Substitutions in a nanobody modelled against an Aeromicrobium protein

A tryptophan on a β-strand, near a helix bearing a glutamate, marked the binding site on the target, a pyridoxamine 5'-phosphate oxidase family protein from Aeromicrobium (possibly one domain of it). No nanobody described here was made or assayed; all structures and binding effects were computed.

Target sequence: MSQTGPTVLDHDEALALLGAGVVGRIAFVDHDGTLQLVPVNYRELDGDVFWLTAAGGILARSADADQVAFQVDHHDDTFQSGWSILLRGRAEVVHDEGLAATLADRGLRPWAPGERTTLVRLRAAAMTGRRVRLAPA

Starting nanobody: QVQLQESGGGLVQPGGSLRLSCAASGSGFKNYILGWYRQAPGKQREPVAISFGKTLIDYAEPVKGRFTISRDNAQNKVYLQMNSLKPEDTAVYYCWLERIRDNITSWGQGTQVTVSS

Modelled complex:
């Protein structure tokens, strides 16, 4: 496999890849000190990451955390290569119905039909994108 | 719906070069994985090159160092520069694209590349 381009991706390429993903993972330290790591269906809009959560659930508590991390990746099995994006920032609950509708049009919907949900935004303070490979170059 | 059209194939001598082009109609290439596959007579379609983005690119071993994929998002085109061509490169070459979010994959109709003396 011929490697082309740097291991660490520039911002614009990392942002484009973030926009291409479907499911990522949210990590934060909960009120009781428990480290949480939870998969989420997400969408990117204007550099921020959005997900839905049950009101009062674990992911809703991410809005109380000092810092939240988000990670997403993808790889192609044939080429055994791909990418990973890591964000760090703070999460907040979003009450804007218009924004929720925009995100729903982009595919951000509850995994369970009829579930009452809250929209959460990760305001990214830092983003790192990296090439993923199975073996050293 | 995205339609793909390849061009630039033809007959070339061993050691020669060709540049394949693939044009997309419809929406642009943002957030698409792009690539090239090929199929020789009597063989299964095989991977050639993949592009996840501007610099995040990979190649199959038989073409490594000889072929270069690139994209032009402004013109909705993807290219395959093929250098140091060998008879083993003779195949129909297909461009393809994939959008992970919608689980959509589209293929072009293919362009013939023949490497012969």
């Amino acid at each position: 496999m011929s490697q082309t381009g740097p291991t660490v991706l520039d911002h614009d390429e990392a942002l484009a890849l973030l926009g291409a993903g479907v499911v990522g993972r949210i990590a934060f330290v909960d009120h009781d000190g428990t480290l949480q790591l939870v998969p989420v269906n997400y969408r990117e809009l204007d550099g921020d990451v959005f997900w839905l959560t049950a009101a009062g659930g674990i992911l809703a508590r991410s809005a109380d955390a000092d810092q939240v991390a988000f990670q997403v990746d993808h790889h192609d099995d044939t080429f055994q290569s791909g990418w990973s994006i890591l964000l760090r920032g703070r999460a907040e609950v979003v009450h804007d119905e218009g924004l929720a509708a925009t995100l729903a049009d982009r595919g951000l919907r509850p995994w369970a039909p009829g579930e009452r949900t809250t929209l959460v935004r990760l305001r990214a303070a830092a983003m790192t994108g990296r090439r993923v490979r199975l073996a050293p170059a | 719906q995205v339609q793909l059209q390849e061009s630039g194939g033809g007959l070339v001598q061993p050691g020669g070069s060709l540049r394949l082009s693939c044009a997309a109609s419809g929406s642009g290439f943002k957030n698409y994985i792009l690539g090239w596959y090929r199929q020789a007579p009597g063989k299964q379609r095989e991977p050639v090159a993949i592009s996840f983005g501007k610099t995040l690119i990979d190649y199959a071993e038989p073409v490594k160092g000889r072929f270069t994929i690139s994209r032009d998002n402004a013109q909705n085109k993807v290219y395959l520069q093929m250098n140091s061509l060998k008879p083993e490169d003779t195949a129909v070459y297909y461009c393809w694209l994939e959008r992970i979010r919608d689980n959509i994959t589209s293929w072009g109709q293919g362009t013939q590349v023949t490497v012969s003396s």

Residues were numbered sequentially along each chain, not by an antibody scheme. All substitutions were in the nanobody, and each mutant was built from and compared with the best design so far.

The first mutant had isoleucine in place of Tyr59, valine in place of Ile100 and leucine in place of Arg101. Tyr59 had grazed target Phe79; in CDR3, Ile100 had touched target His74, and Arg101 had met target Val22 and hydrogen-bonded to the Gly19 backbone. The predicted effect was strongly negative, with no reliable pose. Leucine's inability to make that hydrogen bond may have contributed.

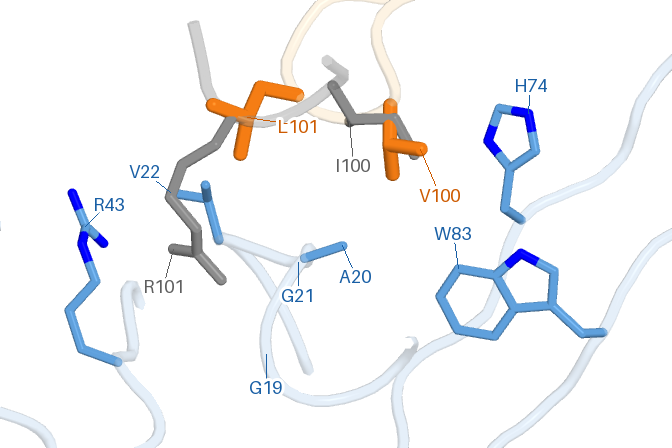
Leu101 and Val100 near target Gly19, Val22 and His74, with old side chains gray, new ones orange and target residues blue. In every panel, a dashed line is a polar contact in that particular model; the description keeps to bonds found in a majority of the models.

The next mutant altered CDR2, with proline in place of Phe52, asparagine in place of Thr55 and phenylalanine in place of Leu56. Phe52 had covered target Asp76, Ser81, Gly82 and Trp83, Thr55 had hydrogen-bonded to target Glu13, and Leu56 had lain against target Trp83 and Arg131. The calculation heavily disfavored it and gave no dependable complex, perhaps because proline removed a central ring and constrained the backbone.

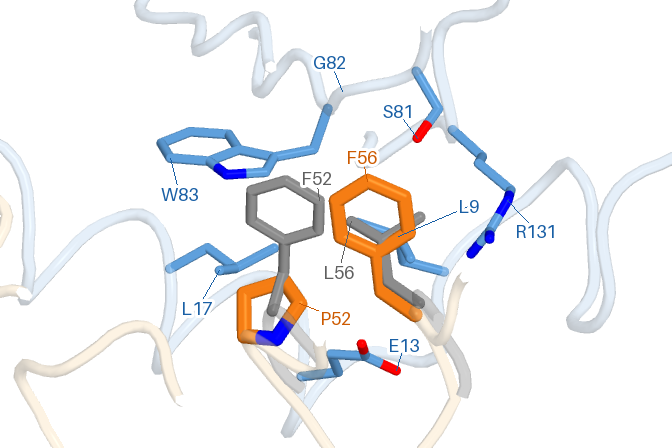
Phe56 and Pro52 near target Gly82, Trp83 and Arg131.

Leucine in place of Lys30, histidine in place of Asn31 and threonine in place of Ile57 followed. In CDR1, Lys30 had lacked a steady partner and Asn31 had touched target Ala20; the Ile57 backbone had bonded to target Arg131. This mutant was predicted to bind more tightly and was carried forward. His31 reached target Gly19 as well as Ala20, and Leu30 brushed Ala16, suggesting better coverage of the helix. Thr57 kept its backbone bond, although nanobody Thr55 lost its own to target Arg131.

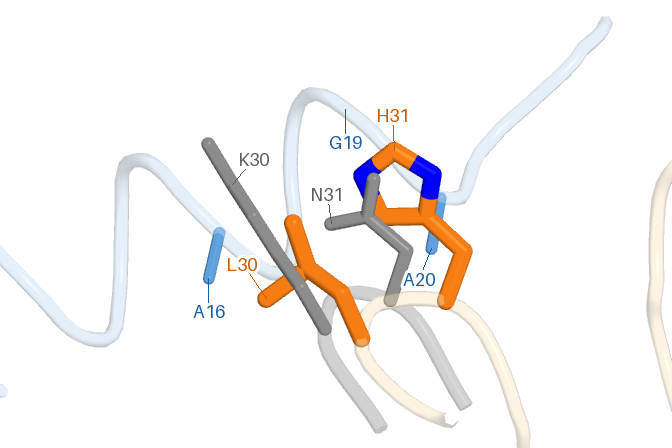
His31 and Leu30 beside target Ala16, Gly19 and Ala20.

Another mutant combined threonine in place of Ile50, tyrosine in place of Leu56 and leucine in place of Ile100. The old residues had contacted, respectively, target Asp76 and Phe79; Leu9, Trp83 and Arg131; and His74. The combination was computed to be highly unfavorable, and no convincing pose emerged. Like phenylalanine before it, tyrosine may have been too bulky at 56.

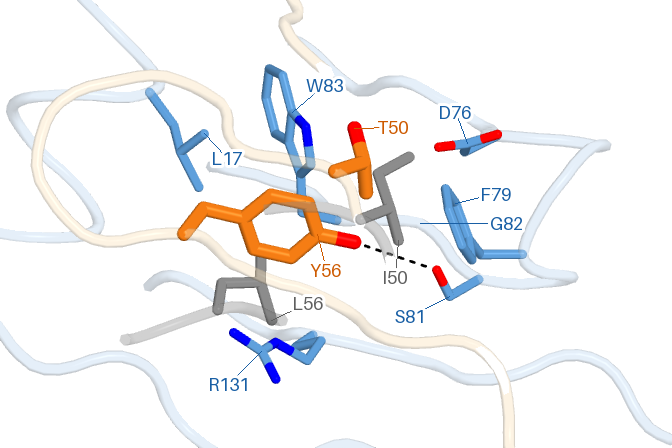
Tyr56 and Thr50 near target Asp76, Phe79 and Trp83.

Serine in place of Thr55, glutamine in place of Ile100 and lysine in place of Arg101 changed the partners of target Glu13, His74 and Gly19, respectively. Together they were expected to hurt. Ser55 retained the hydrogen bonds, but Gln100 made only glancing contacts and Lys101 lost the bond to target Gly19, so CDR3 was the likelier cause.

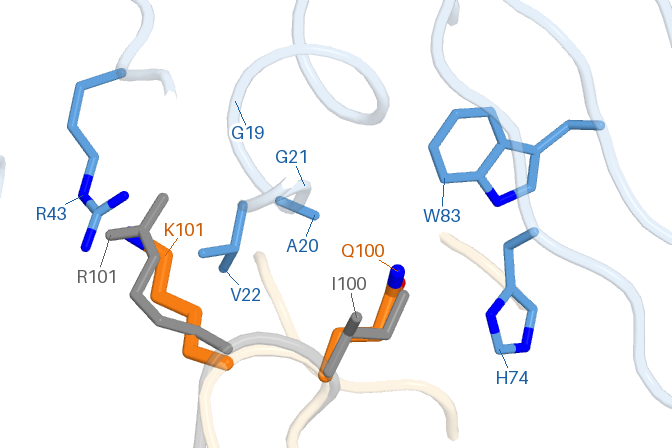
Lys101 and Gln100 near target Gly19, Val22 and His74.

Proline in place of Ile50 and valine in place of Phe52 replaced residues spanning target Asp76, Phe79 and Trp83. Predicted binding was much weaker, and the nanobody could not be placed reliably. Valine probably could not fill the ring's space, and proline may have distorted the strand.

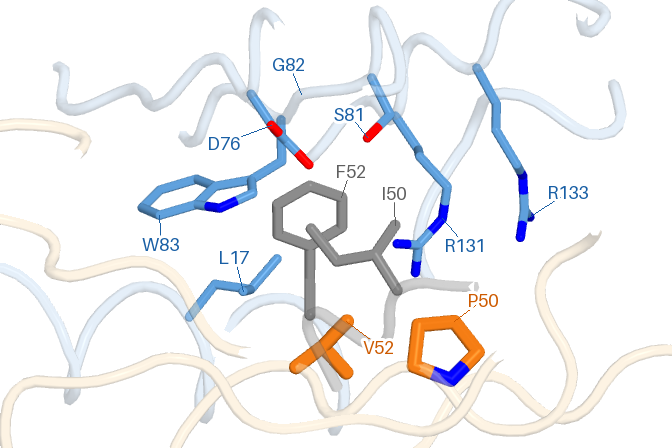
Val52 and Pro50 near target Asp76, Gly82 and Trp83.

Aspartate in place of Tyr32, which had no steady target contact, was paired with serine in place of Thr55, the partner of target Glu13. The predicted effect was positive, and both were kept. Ser55 preserved the hydrogen bonds, and Asp32 stayed off the target. Nanobody His31 gained contact with target Ala16 while Phe52 lost target His74, so the contacts gave no clear explanation.

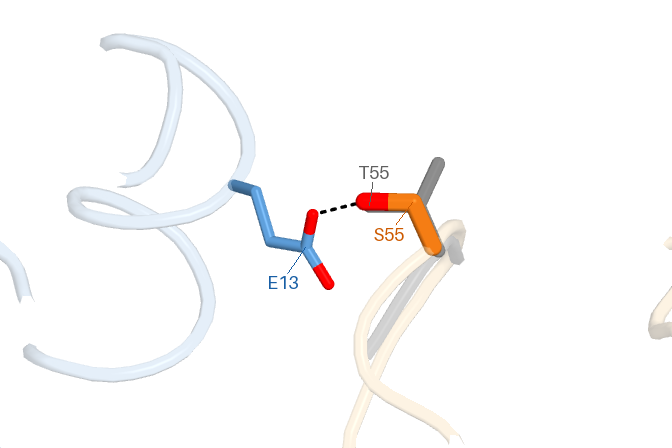
Ser55 beside target Glu13.

Next came valine in place of Ile50, which had touched target Asp76 and Phe79, and serine in place of Thr57, whose backbone had bonded to target Arg131. The calculation disfavored the pair. Ser57 kept that bond, whereas the shorter Val50 no longer reached target Asp76, a plausible source of the loss.

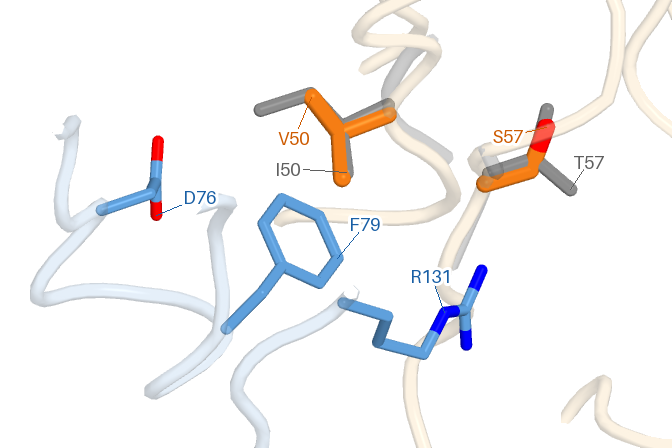
Ser57 and Val50 with target Asp76, Phe79 and Arg131.

Valine in place of His31 was tried with tyrosine in place of Ile50. His31 had lain along the target helix, hydrogen-bonded to the Ala16 backbone, and Ile50 had met target Asp76 and Phe79. This mutant was predicted to bind far more weakly. Tyr50 added a hydrogen bond to target Thr78, but Val31 retained only Ala20, and nanobody Leu56 lost target Trp83. The new bond apparently did not offset the lost packing.

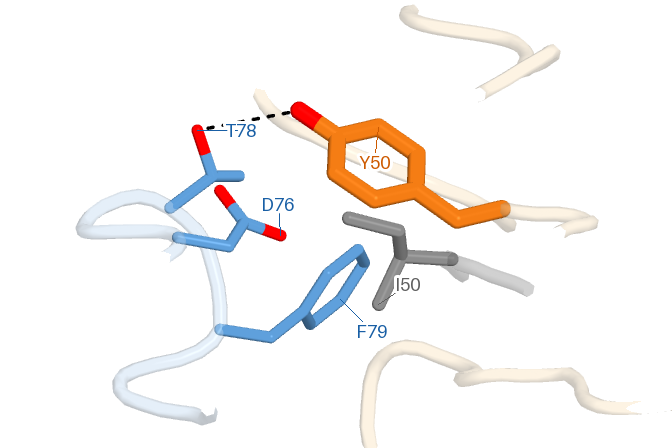
Tyr50 beside target Asp76, Thr78 and Phe79.

A further mutant had isoleucine in place of Phe29, isoleucine in place of Leu56 and leucine in place of Ile100. Phe29 had no steady partner, Leu56 had touched target Leu9, Trp83 and Arg131, and Ile100 had touched target His74. The set was computed to be favorable and became the best design so far. Ile56 added packing against target Glu13, Leu100 kept His74, and Ile29 made no steady contact. A closer fit at 56 was possible, though no substitution was tested alone.

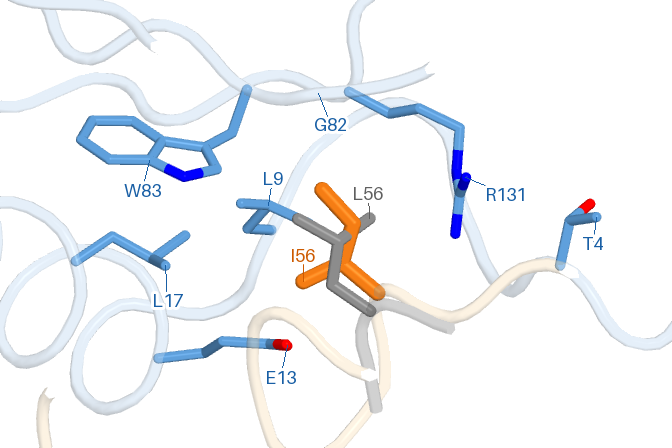
Ile56 among target Leu9, Glu13, Trp83 and Arg131.

Threonine in place of Ile33, proline in place of Lys54 and glycine in place of Asn103 were then combined. Ile33 had touched target His74, the Lys54 backbone had bonded to target Glu13, and Asn103 had no steady partner. The predicted effect was about neutral, and none was retained. Thr33 lost its contact and Pro54 traded the bond for packing, while a new hydrogen bond from nanobody Glu98 to target His74 perhaps compensated.

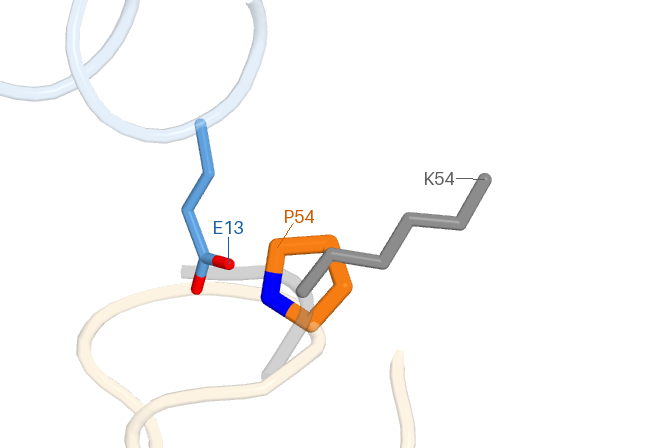
Pro54 beside target Glu13.

Tyrosine in place of both Ile50 and Phe52, with histidine in place of Tyr59, altered the residues facing target Asp76, Phe79 and Trp83. These were expected to hurt considerably. Tyr50 added target Thr78 and His59 still grazed Phe79, but Tyr52 only skimmed the surface, and nanobody His31 and Ile56 lost hydrogen bonds to the helix. The larger side chains probably disturbed the seating of CDR2.

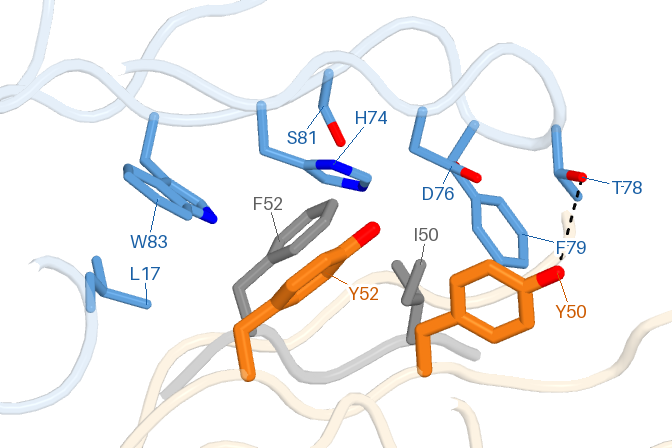
Tyr52 and Tyr50 near target Asp76, Phe79 and Trp83.

Aspartate in place of Ser55, tryptophan in place of Tyr59 and isoleucine in place of Leu100 changed residues that had met target Glu13, Phe79 and His74, respectively. The result was computed to be unfavorable. Trp59 touched target Met1 and Ile100 kept His74. Asp55 lost the side-chain hydrogen bond and sat near target Asp10 and Glu13, suggesting charge repulsion.

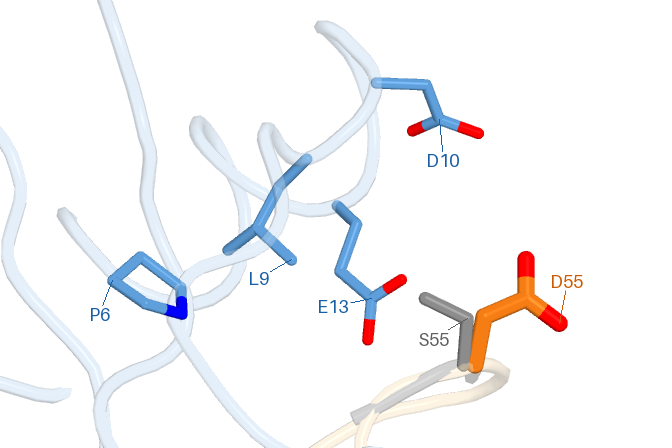
Asp55 near target Asp10 and Glu13.

Another mutant carried leucine in place of Ile50, arginine in place of Ser55 and aspartate in place of Ile56, whose main partners had been target Phe79, Glu13 and Trp83, respectively. It was strongly disfavored by the calculation. Arg55 formed salt bridges with target Asp10, Asp12 and Glu13, but the pose shifted: Leu50 left target Asp76, and nanobody Phe52 left target Ser81, Gly82 and Trp83. Asp56, a negative charge beside target Glu13 in a formerly hydrophobic position, was a likely cause.

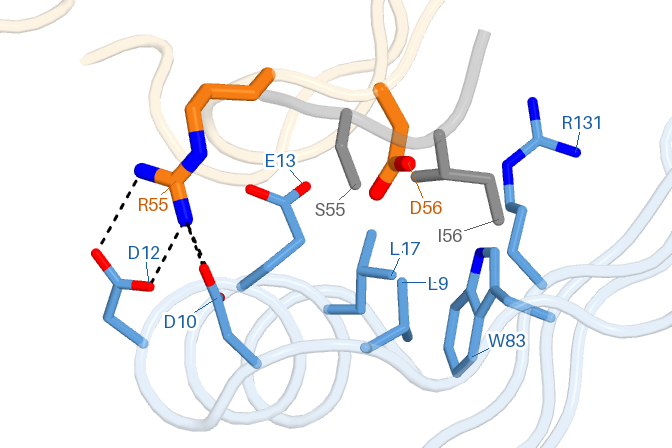
Asp56 and Arg55 near target Asp10, Glu13 and Trp83.

Phenylalanine in place of His31, histidine in place of Phe52 and tryptophan in place of Arg101 replaced the partners of target Ala16, Trp83 and Val22, respectively. The predicted effect was sharply negative. Without a trustworthy pose, the cause could not be assigned, although phenylalanine could not have supplied the hydrogen bond of His31.

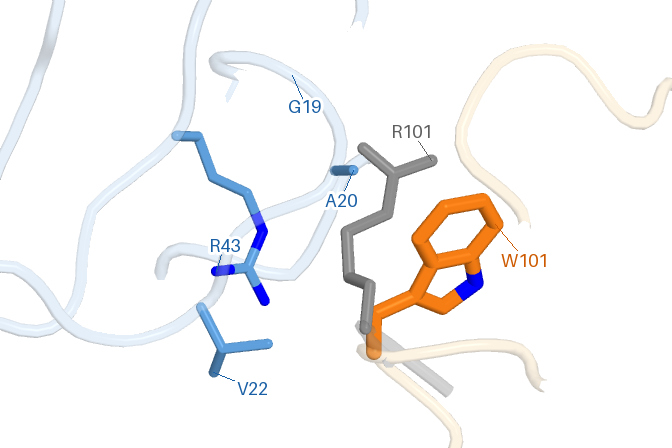
Trp101, laid onto the earlier design's pose, near target Gly19, Val22 and Arg43.

The best design overall carried Ile29, Leu30, His31, Asp32, Ser55, Ile56, Thr57 and Leu100. It had a confidently modelled interface and was predicted to bind far more tightly than the starting nanobody.

Final nanobody: QVQLQESGGGLVQPGGSLRLSCAASGSGILHDILGWYRQAPGKQREPVAISFGKSITDYAEPVKGRFTISRDNAQNKVYLQMNSLKPEDTAVYYCWLERLRDNITSWGQGTQVTVSS

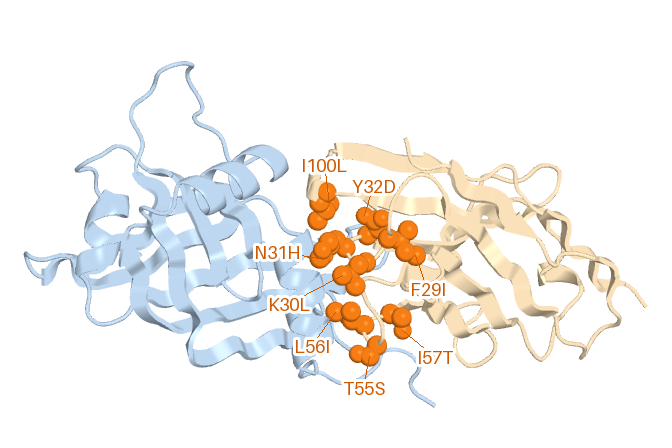
The final complex, with the target pale blue, the nanobody pale orange and side chains differing from the start as orange spheres.

The predictions favored a hydrophobic CDR2 core: phenylalanine at 52 over target Gly82 and Trp83, isoleucine at 50 against target Asp76 and Phe79, and a branched aliphatic residue at 56 beside target Leu9 and Trp83. Around it, they favored a small hydroxyl side chain at 55 for target Glu13, histidine at 31 along the helix, an aliphatic residue at 100 against target His74, and arginine at 101 against target Val22, despite the like charge of target Arg43. The backbone at 57 bonded to target Arg131, and nanobody Asp58, never varied, met target Ser81 and Arg133. Although substitutions were always tested in groups, the calculations argued against replacing Ile50 or Phe52, placing aromatic rings at 56, putting acidic residues at 55 or 56, and trading core packing for new polar contacts.